Researcher: The target is a helix-turn-helix motif, with this sequence: MTRVPTHPGKFIANDVLQEYGLTQQELADMLKVSRLTINELAQGKRSVTPGMALRLEKLTGQSAEFWMRLQNMYDLAVTRMDMIEALQEIEPLDGTDGRNLTEDSAK

The starting design is a 79-residue minibinder: NEKIERIEELFEKVEEIIEEIKDKLPDEQREFLKELLEEATERQEEGEEEGDEAALRRVIVLMKTILRLVEWLEEMVSQ

The two are predicted to dock like this:
Amino acid sequence: MTRVPTHPGKFIANDVLQEYGLTQQELADMLKVSRLTINELAQGKRSVTPGMALRLEKLTGQSAEFWMRLQNMYDLAVTRMDMIEALQEIEPLDGTDGRNLTEDSAK
Amino acid sequence: NEKIERIEELFEKVEEIIEEIKDKLPDEQREFLKELLEEATERQEEGEEEGDEAALRRVIVLMKTILRLVEWLEEMVSQ
């Protein structure tokens, strides 16, 4: 796969705009943020921050925790893909093979 | 109710995709999806019982977000 996922804010903003029949400017006015902020969100160029998540909670009734979990899931998926080789270099503490790391102390 | 029909169609699409990919997903992603669907079901049932059209519209947005999430996950595991 060569395509990275876009920020979930793109889908959130566009679905809210479509379902409620709003322009980007109207949504920005309702959320009390700049139109630039909404435009970047709708283009998938901006992550959902805790502040935006709380504004969305107030406006839509969907909890800020939901929006943050969705953003976290996307962030982790992208980062995991980017870090595959780096993570392979880290040995788990509770890997039973790793208990040999303290072999002298086991005696 | 038109919103209920839309919600049901979205559930069907989401569940179809989940059935195709669930064995390829990490446990944390499967649990997250399960939690989201349970929340959506609960909110739909509450909205239906109270005749709350605004609540049902919120469920539609939730379900559309879940659908996009599972479509994205499907694309990732198909690589």

How does it sit?

Modeller: Its second and third helices lie against the target. Binder L36, L62, T65 and L69 cover a hydrophobic patch formed by target F66, L70 and M73, while binder R6, K64 and R68 form salt bridges with target E19 or D15. All structures and binding changes here are computed, not measured.

Researcher: Binder E75, in the third helix, only grazes target M1 and R3. Tell me whether E75->R leaves binding better or worse.

Modeller: Neither; predicted binding is about equal. The arginine finds no lasting partner, which suggests this edge position contributes little.

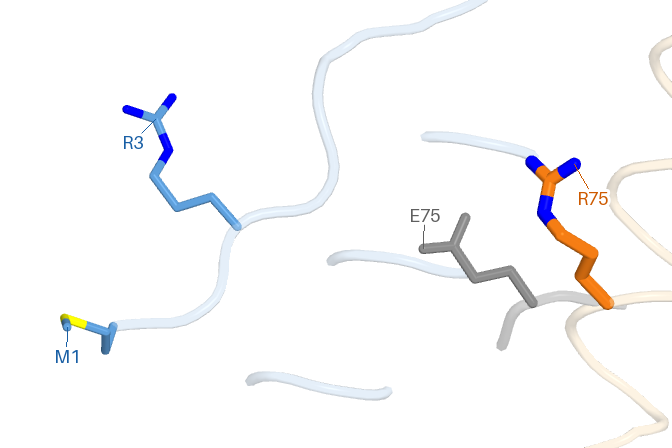
E75->R near target M1 and R3, with the old side chain gray, the new one orange and target residues blue. Each close-up shows one of several predicted models, with close polar atoms joined by dashes; only those that persist from model to model count as bonds in the text.

Researcher: L62, in the same helix, rests on target F66. Where does the L62->M variant land?

Modeller: On par with the start, by prediction. Methionine keeps that contact, apparently trading one hydrophobic side chain for an equivalent one.

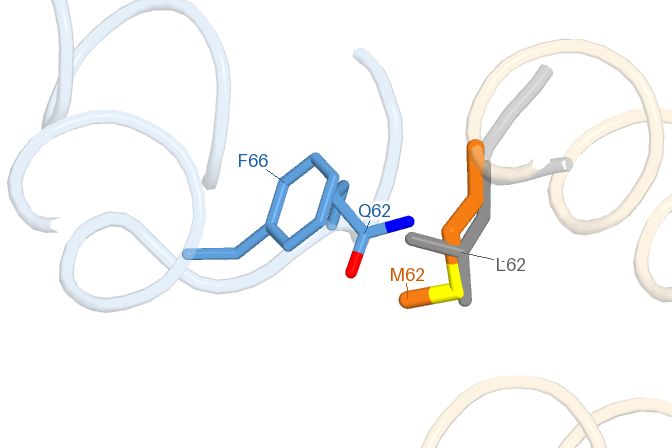
L62->M beside target Q62 and F66.

Researcher: Second-helix L36 touches target F66, and third-helix R68 meets target F11 and pairs with D15. Weaker or stronger with L36->I/R68->E?

Modeller: Neither, in the model. Both retain their aromatic neighbours, but glutamate puts a negative charge near target D15. New contacts, including a hydrogen bond from binder T65 to D15, may compensate.

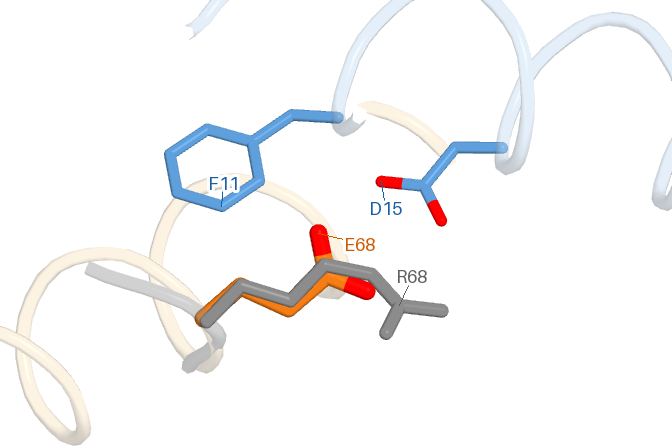
R68->E beside target F11 and D15.

Researcher: Binder W72 lies against target P5, Y74 and A77, and terminal Q79 touches and hydrogen-bonds to target M1. Would W72->F/Q79->W tighten or loosen the grip?

Modeller: Neither, as predicted. Phenylalanine exchanges target P5 for V78, and tryptophan moves to target M81. This end seems to accept alternative packing.

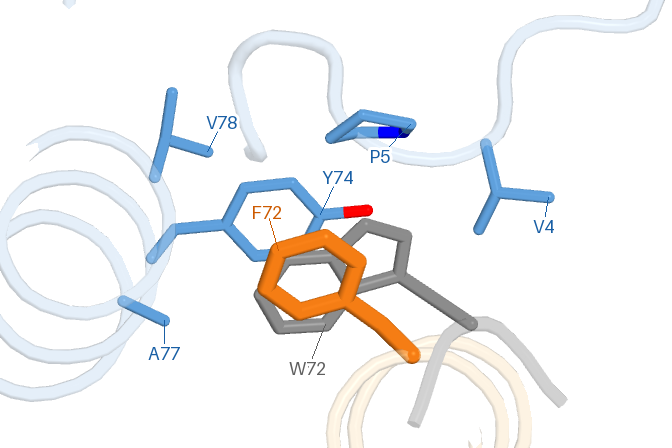
W72->F among target V4, P5, Y74, A77 and V78.

Researcher: Second-helix F32 leans on target R69 and M73. Estimate whether F32->Q improves, impairs or maintains binding.

Modeller: The prediction is that it maintains it. Glutamine reaches the same residues, and binder L33 and L36 add contacts, perhaps covering for the missing ring.

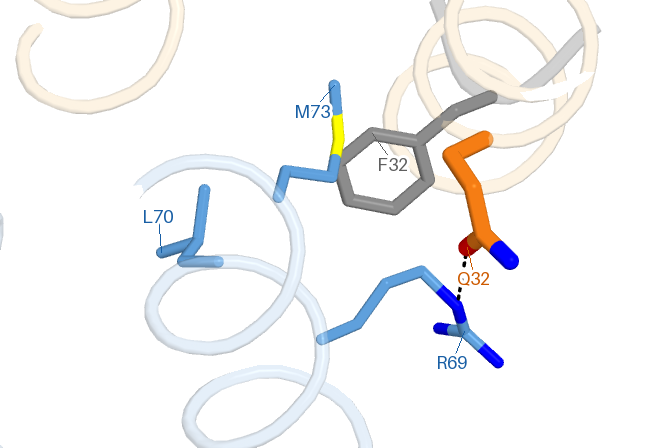
F32->Q beside target R69, L70 and M73.

Researcher: Third-helix V61 touches target E19. Should I expect V61->I to boost binding?

Modeller: No, expect no change. Isoleucine also reaches target Y20 and Q62, but extra contacts don't guarantee a predicted gain.

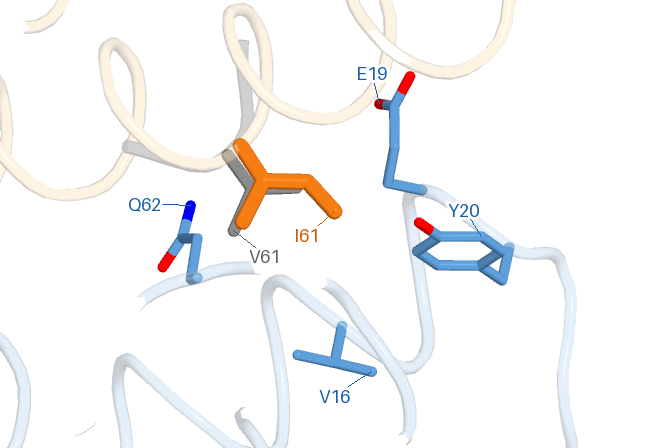
V61->I among target V16, E19, Y20 and Q62.

Researcher: Back to binder L36, against target F66. Does L36->M leave binding better or worse?

Modeller: Neither; computed binding is about the same. Methionine meets F66 too, so the exact hydrophobic shape seems unimportant here.

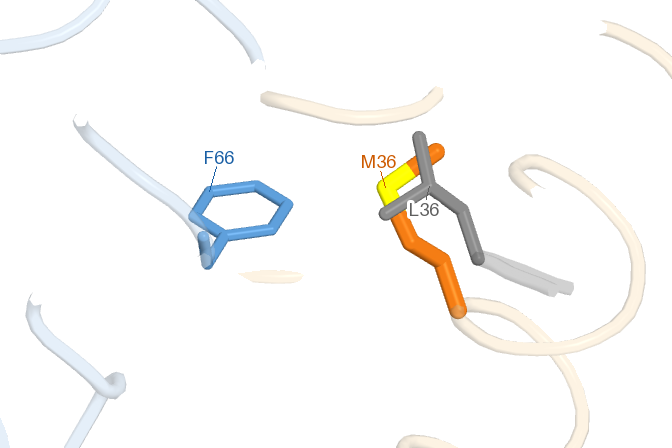
L36->M beside target F66.

Researcher: T65, midway along the third helix, also touches target F66. Where does T65->I land?

Modeller: Above the start in predicted binding, so it becomes the working design. Isoleucine contacts target W67 as well as F66. Replacing a hydroxyl with hydrocarbon probably suits these aromatic surroundings. Binder R57 also gains a salt bridge and a backbone hydrogen bond with target E19, though binder E35 loses its bridge to target R69.

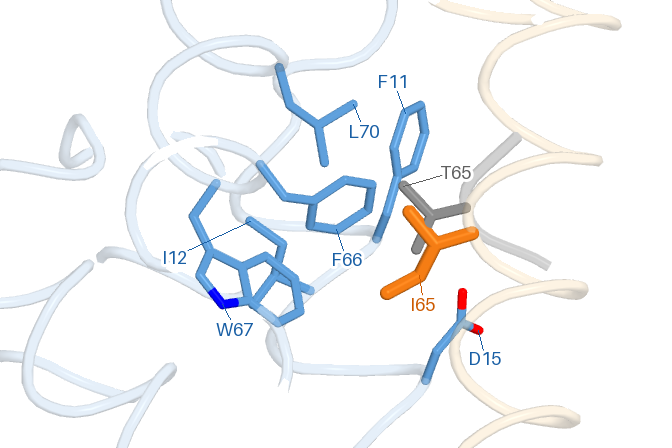
T65->I among target F11, I12, D15, F66, W67 and L70.

Researcher: In the second helix, E28 brushes target R69, and F32 lies on target R69 and M73. Weaker or stronger with E28->D/F32->W?

Modeller: Stronger, by prediction, and both swaps enter the working design. Tryptophan extends to target F66, while aspartate still only brushes R69. The larger ring may cover the patch more fully, but neither swap is tried alone, so the credit can't be assigned.

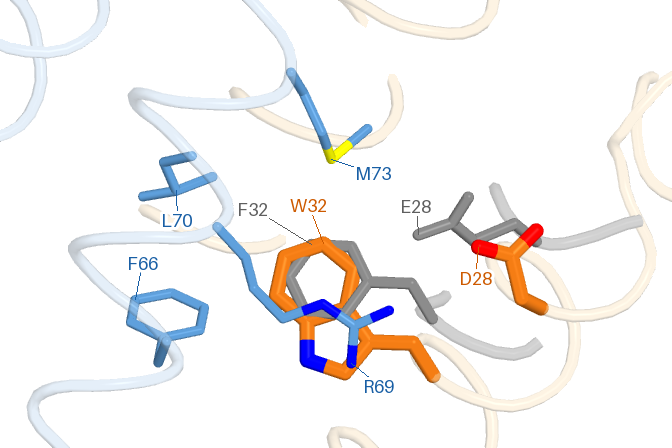
F32->W and E28->D near target F66, R69, L70 and M73.

Researcher: Binder E75 currently has no stable partner. Would E75->D tighten or loosen the grip?

Modeller: Neither, the model suggests. Aspartate forms a salt bridge with target R3, but binder Q79 loses a hydrogen bond to R3's backbone. The changes may cancel.

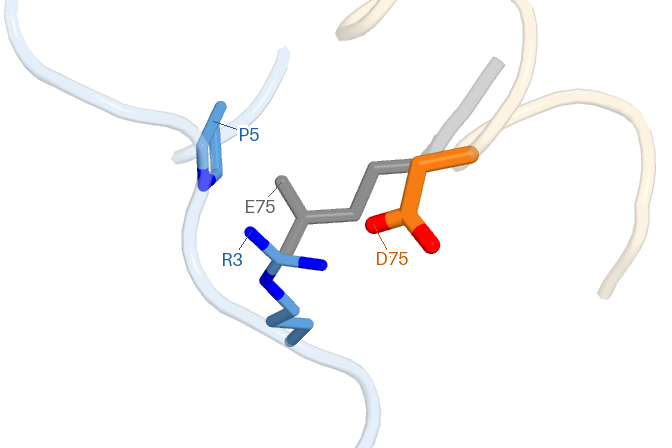
E75->D near target R3 and P5.

Researcher: Binder I65 now contacts target F11, D15, F66 and W67. Estimate what reverting it, I65->T, does to binding.

Modeller: It is predicted to impair it greatly. Threonine keeps F11 and F66 but loses D15 and W67, and binder R43 and R57 lose hydrogen bonds. A smaller, more polar side chain probably fills this site poorly and unsettles its neighbours.

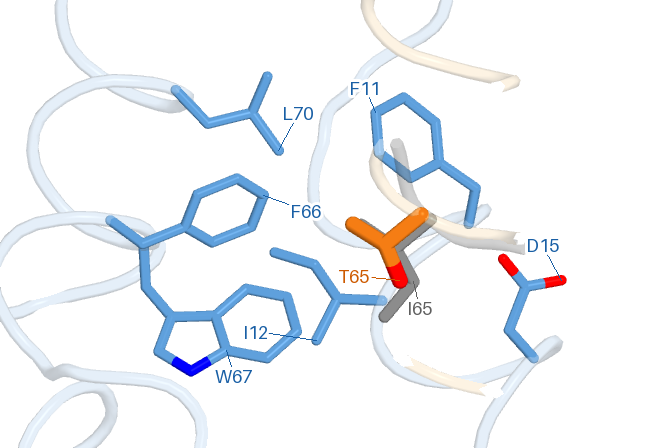
I65->T among target F11, I12, D15, F66, W67 and L70.

Researcher: Third-helix L69 sits against target L70 and M73. Should I expect a boost from L69->A?

Modeller: No, expect a decline in modelled binding. Alanine loses M73 and scarcely reaches L70, probably leaving a gap over the hydrophobic patch.

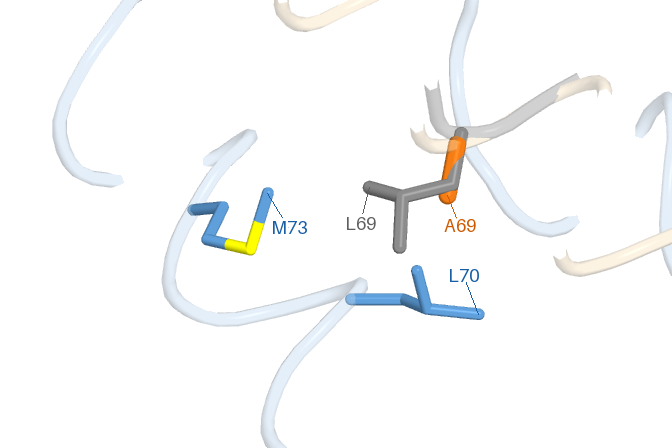
L69->A beside target L70 and M73.

Researcher: Does L69->Y, replacing that same leucine, leave binding better or worse than the working design?

Modeller: Worse, by prediction. Tyrosine touches target M73 but not L70, and binder W72 and L73 lose their contacts with M73. The bulky ring may disrupt the packing around it.

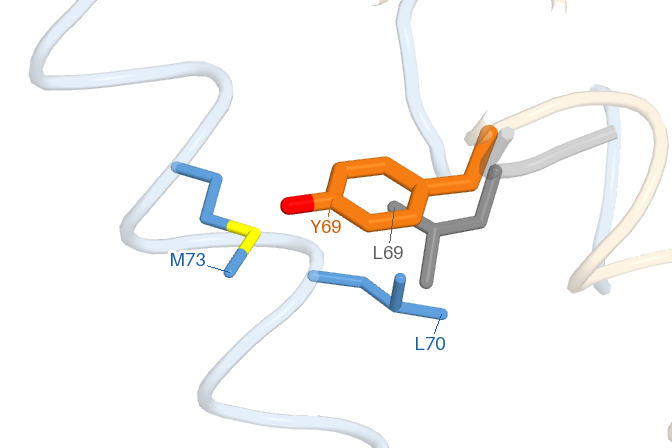
L69->Y beside target L70 and M73.

Researcher: R57, early in the third helix, touches target E19 and Y20 and hydrogen-bonds to E19's backbone. Where does R57->H land?

Modeller: Below the working design in predicted binding. Histidine touches both residues but loses the hydrogen bond. Being shorter and mostly neutral, it probably suits this acidic spot less well.

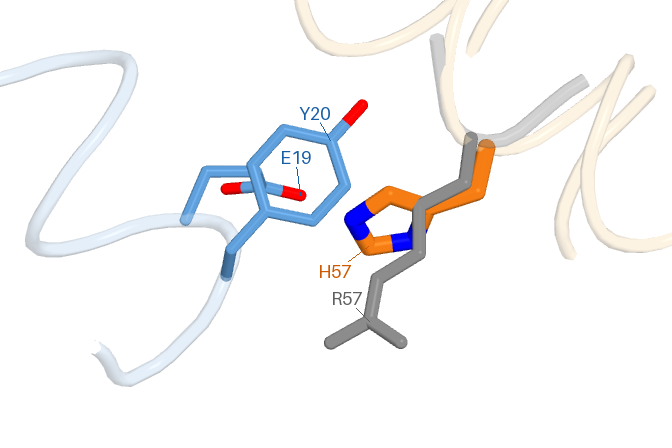
R57->H beside target E19 and Y20.

Researcher: Take binder I65 again, against target F11, D15, F66 and W67. Weaker or stronger with I65->K?

Modeller: Much weaker, as predicted. The model cannot place this variant reliably, so its contacts are unknown. Burying a charge among aromatic rings would plausibly be costly, even with D15 nearby.

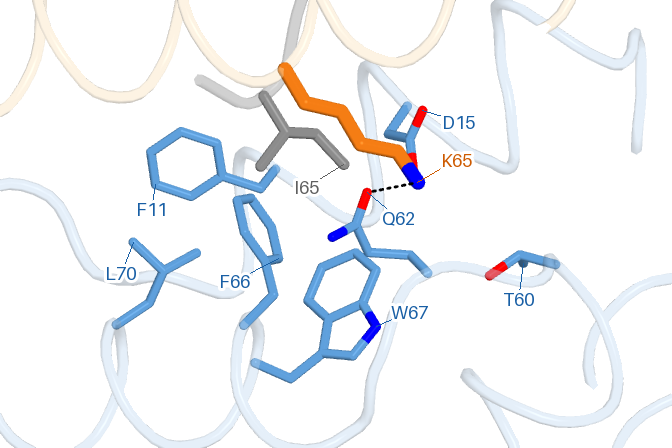
I65->K with target F11, D15, T60, Q62, F66, W67 and L70.

Researcher: Binder L69 contacts target L70 and M73, while E75 has no regular partner. Would L69->I/E75->L tighten or loosen the grip?

Modeller: Neither, in the prediction. Isoleucine keeps L70 but loses M73, and the new leucine stays unengaged. Alanine and tyrosine both give up firm contact with target L70, so a medium-sized aliphatic side chain reaching it may be what matters, though the paired swap clouds that reading.

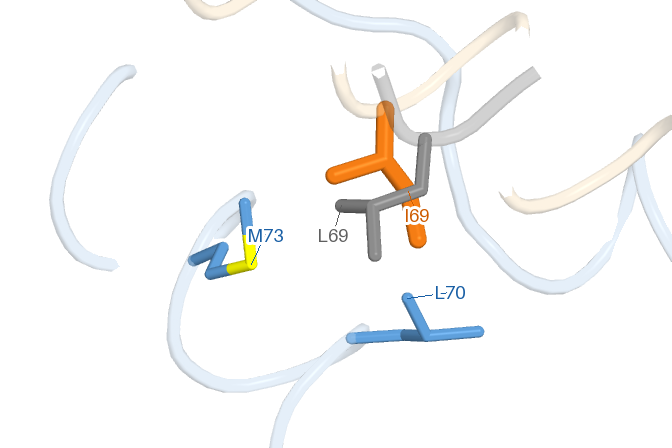
L69->I beside target L70 and M73.

Researcher: In the working design, binder L62 touches target Q62. Estimate whether L62->I improves, impairs or maintains binding.

Modeller: Predicted binding improves, and the swap is kept. Isoleucine adds target W67, while binder V61 gains target V16 and binder I66 gains target F66. Branching close to the backbone may fit here better than leucine or methionine, although methionine is tried only in the starting design.

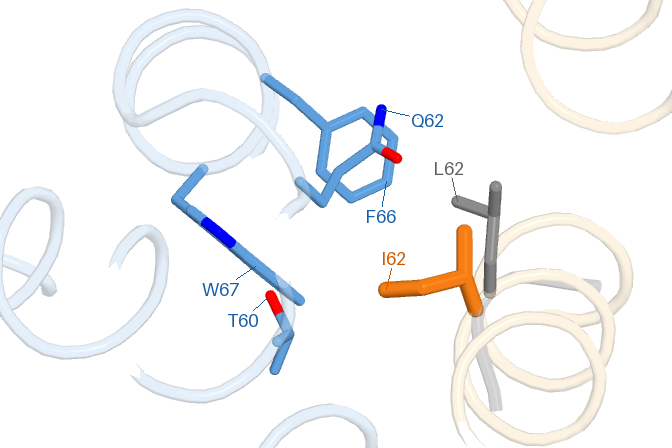
L62->I among target T60, Q62, F66 and W67.

Researcher: Which design is best overall?

Modeller: That one, carrying E28->D/F32->W/L62->I/T65->I. It is predicted to bind far better than the start, with a confidently modelled interface. Its sequence is: NEKIERIEELFEKVEEIIEEIKDKLPDDQREWLKELLEEATERQEEGEEEGDEAALRRVIVIMKIILRLVEWLEEMVSQ

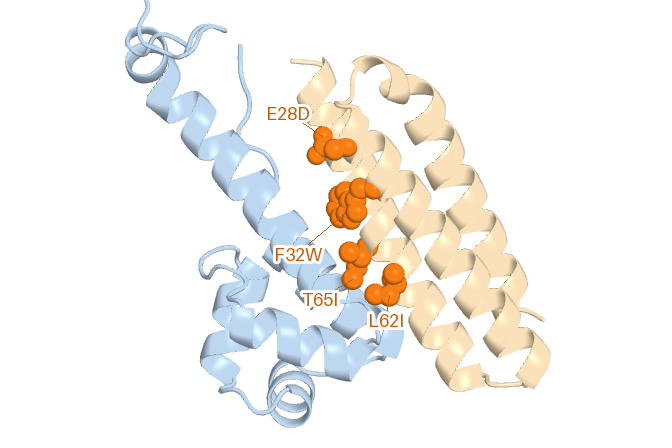
The whole final complex, with the target pale blue, the binder pale orange and side chains that differ from the start as orange spheres.

Researcher: What does this target want from a binder?

Modeller: The predictions favor hydrophobic side chains fitted closely to target F11, F66, W67, L70 and M73. Binder position 65 is the most sensitive tried and prefers isoleucine. Isoleucine at 62 joins it against target W67, and 69 suits leucine or probably isoleucine. Tryptophan at 32 and aspartate at 28 are favored as a pair, with D28 forming a salt bridge to target R69 in the final model.

Beside that core, target E19 pairs with binder R6, R57 and K64, and target D15 with R68, although reversing the charge at 68 is tolerated alongside L36->I. Binder positions 36, 61 and 75 accept the swaps tried, as do 72 and 79 together, without predicted gain. The predictions argue against threonine or lysine at 65, a tiny or bulky side chain at 69, and histidine in place of arginine at 57.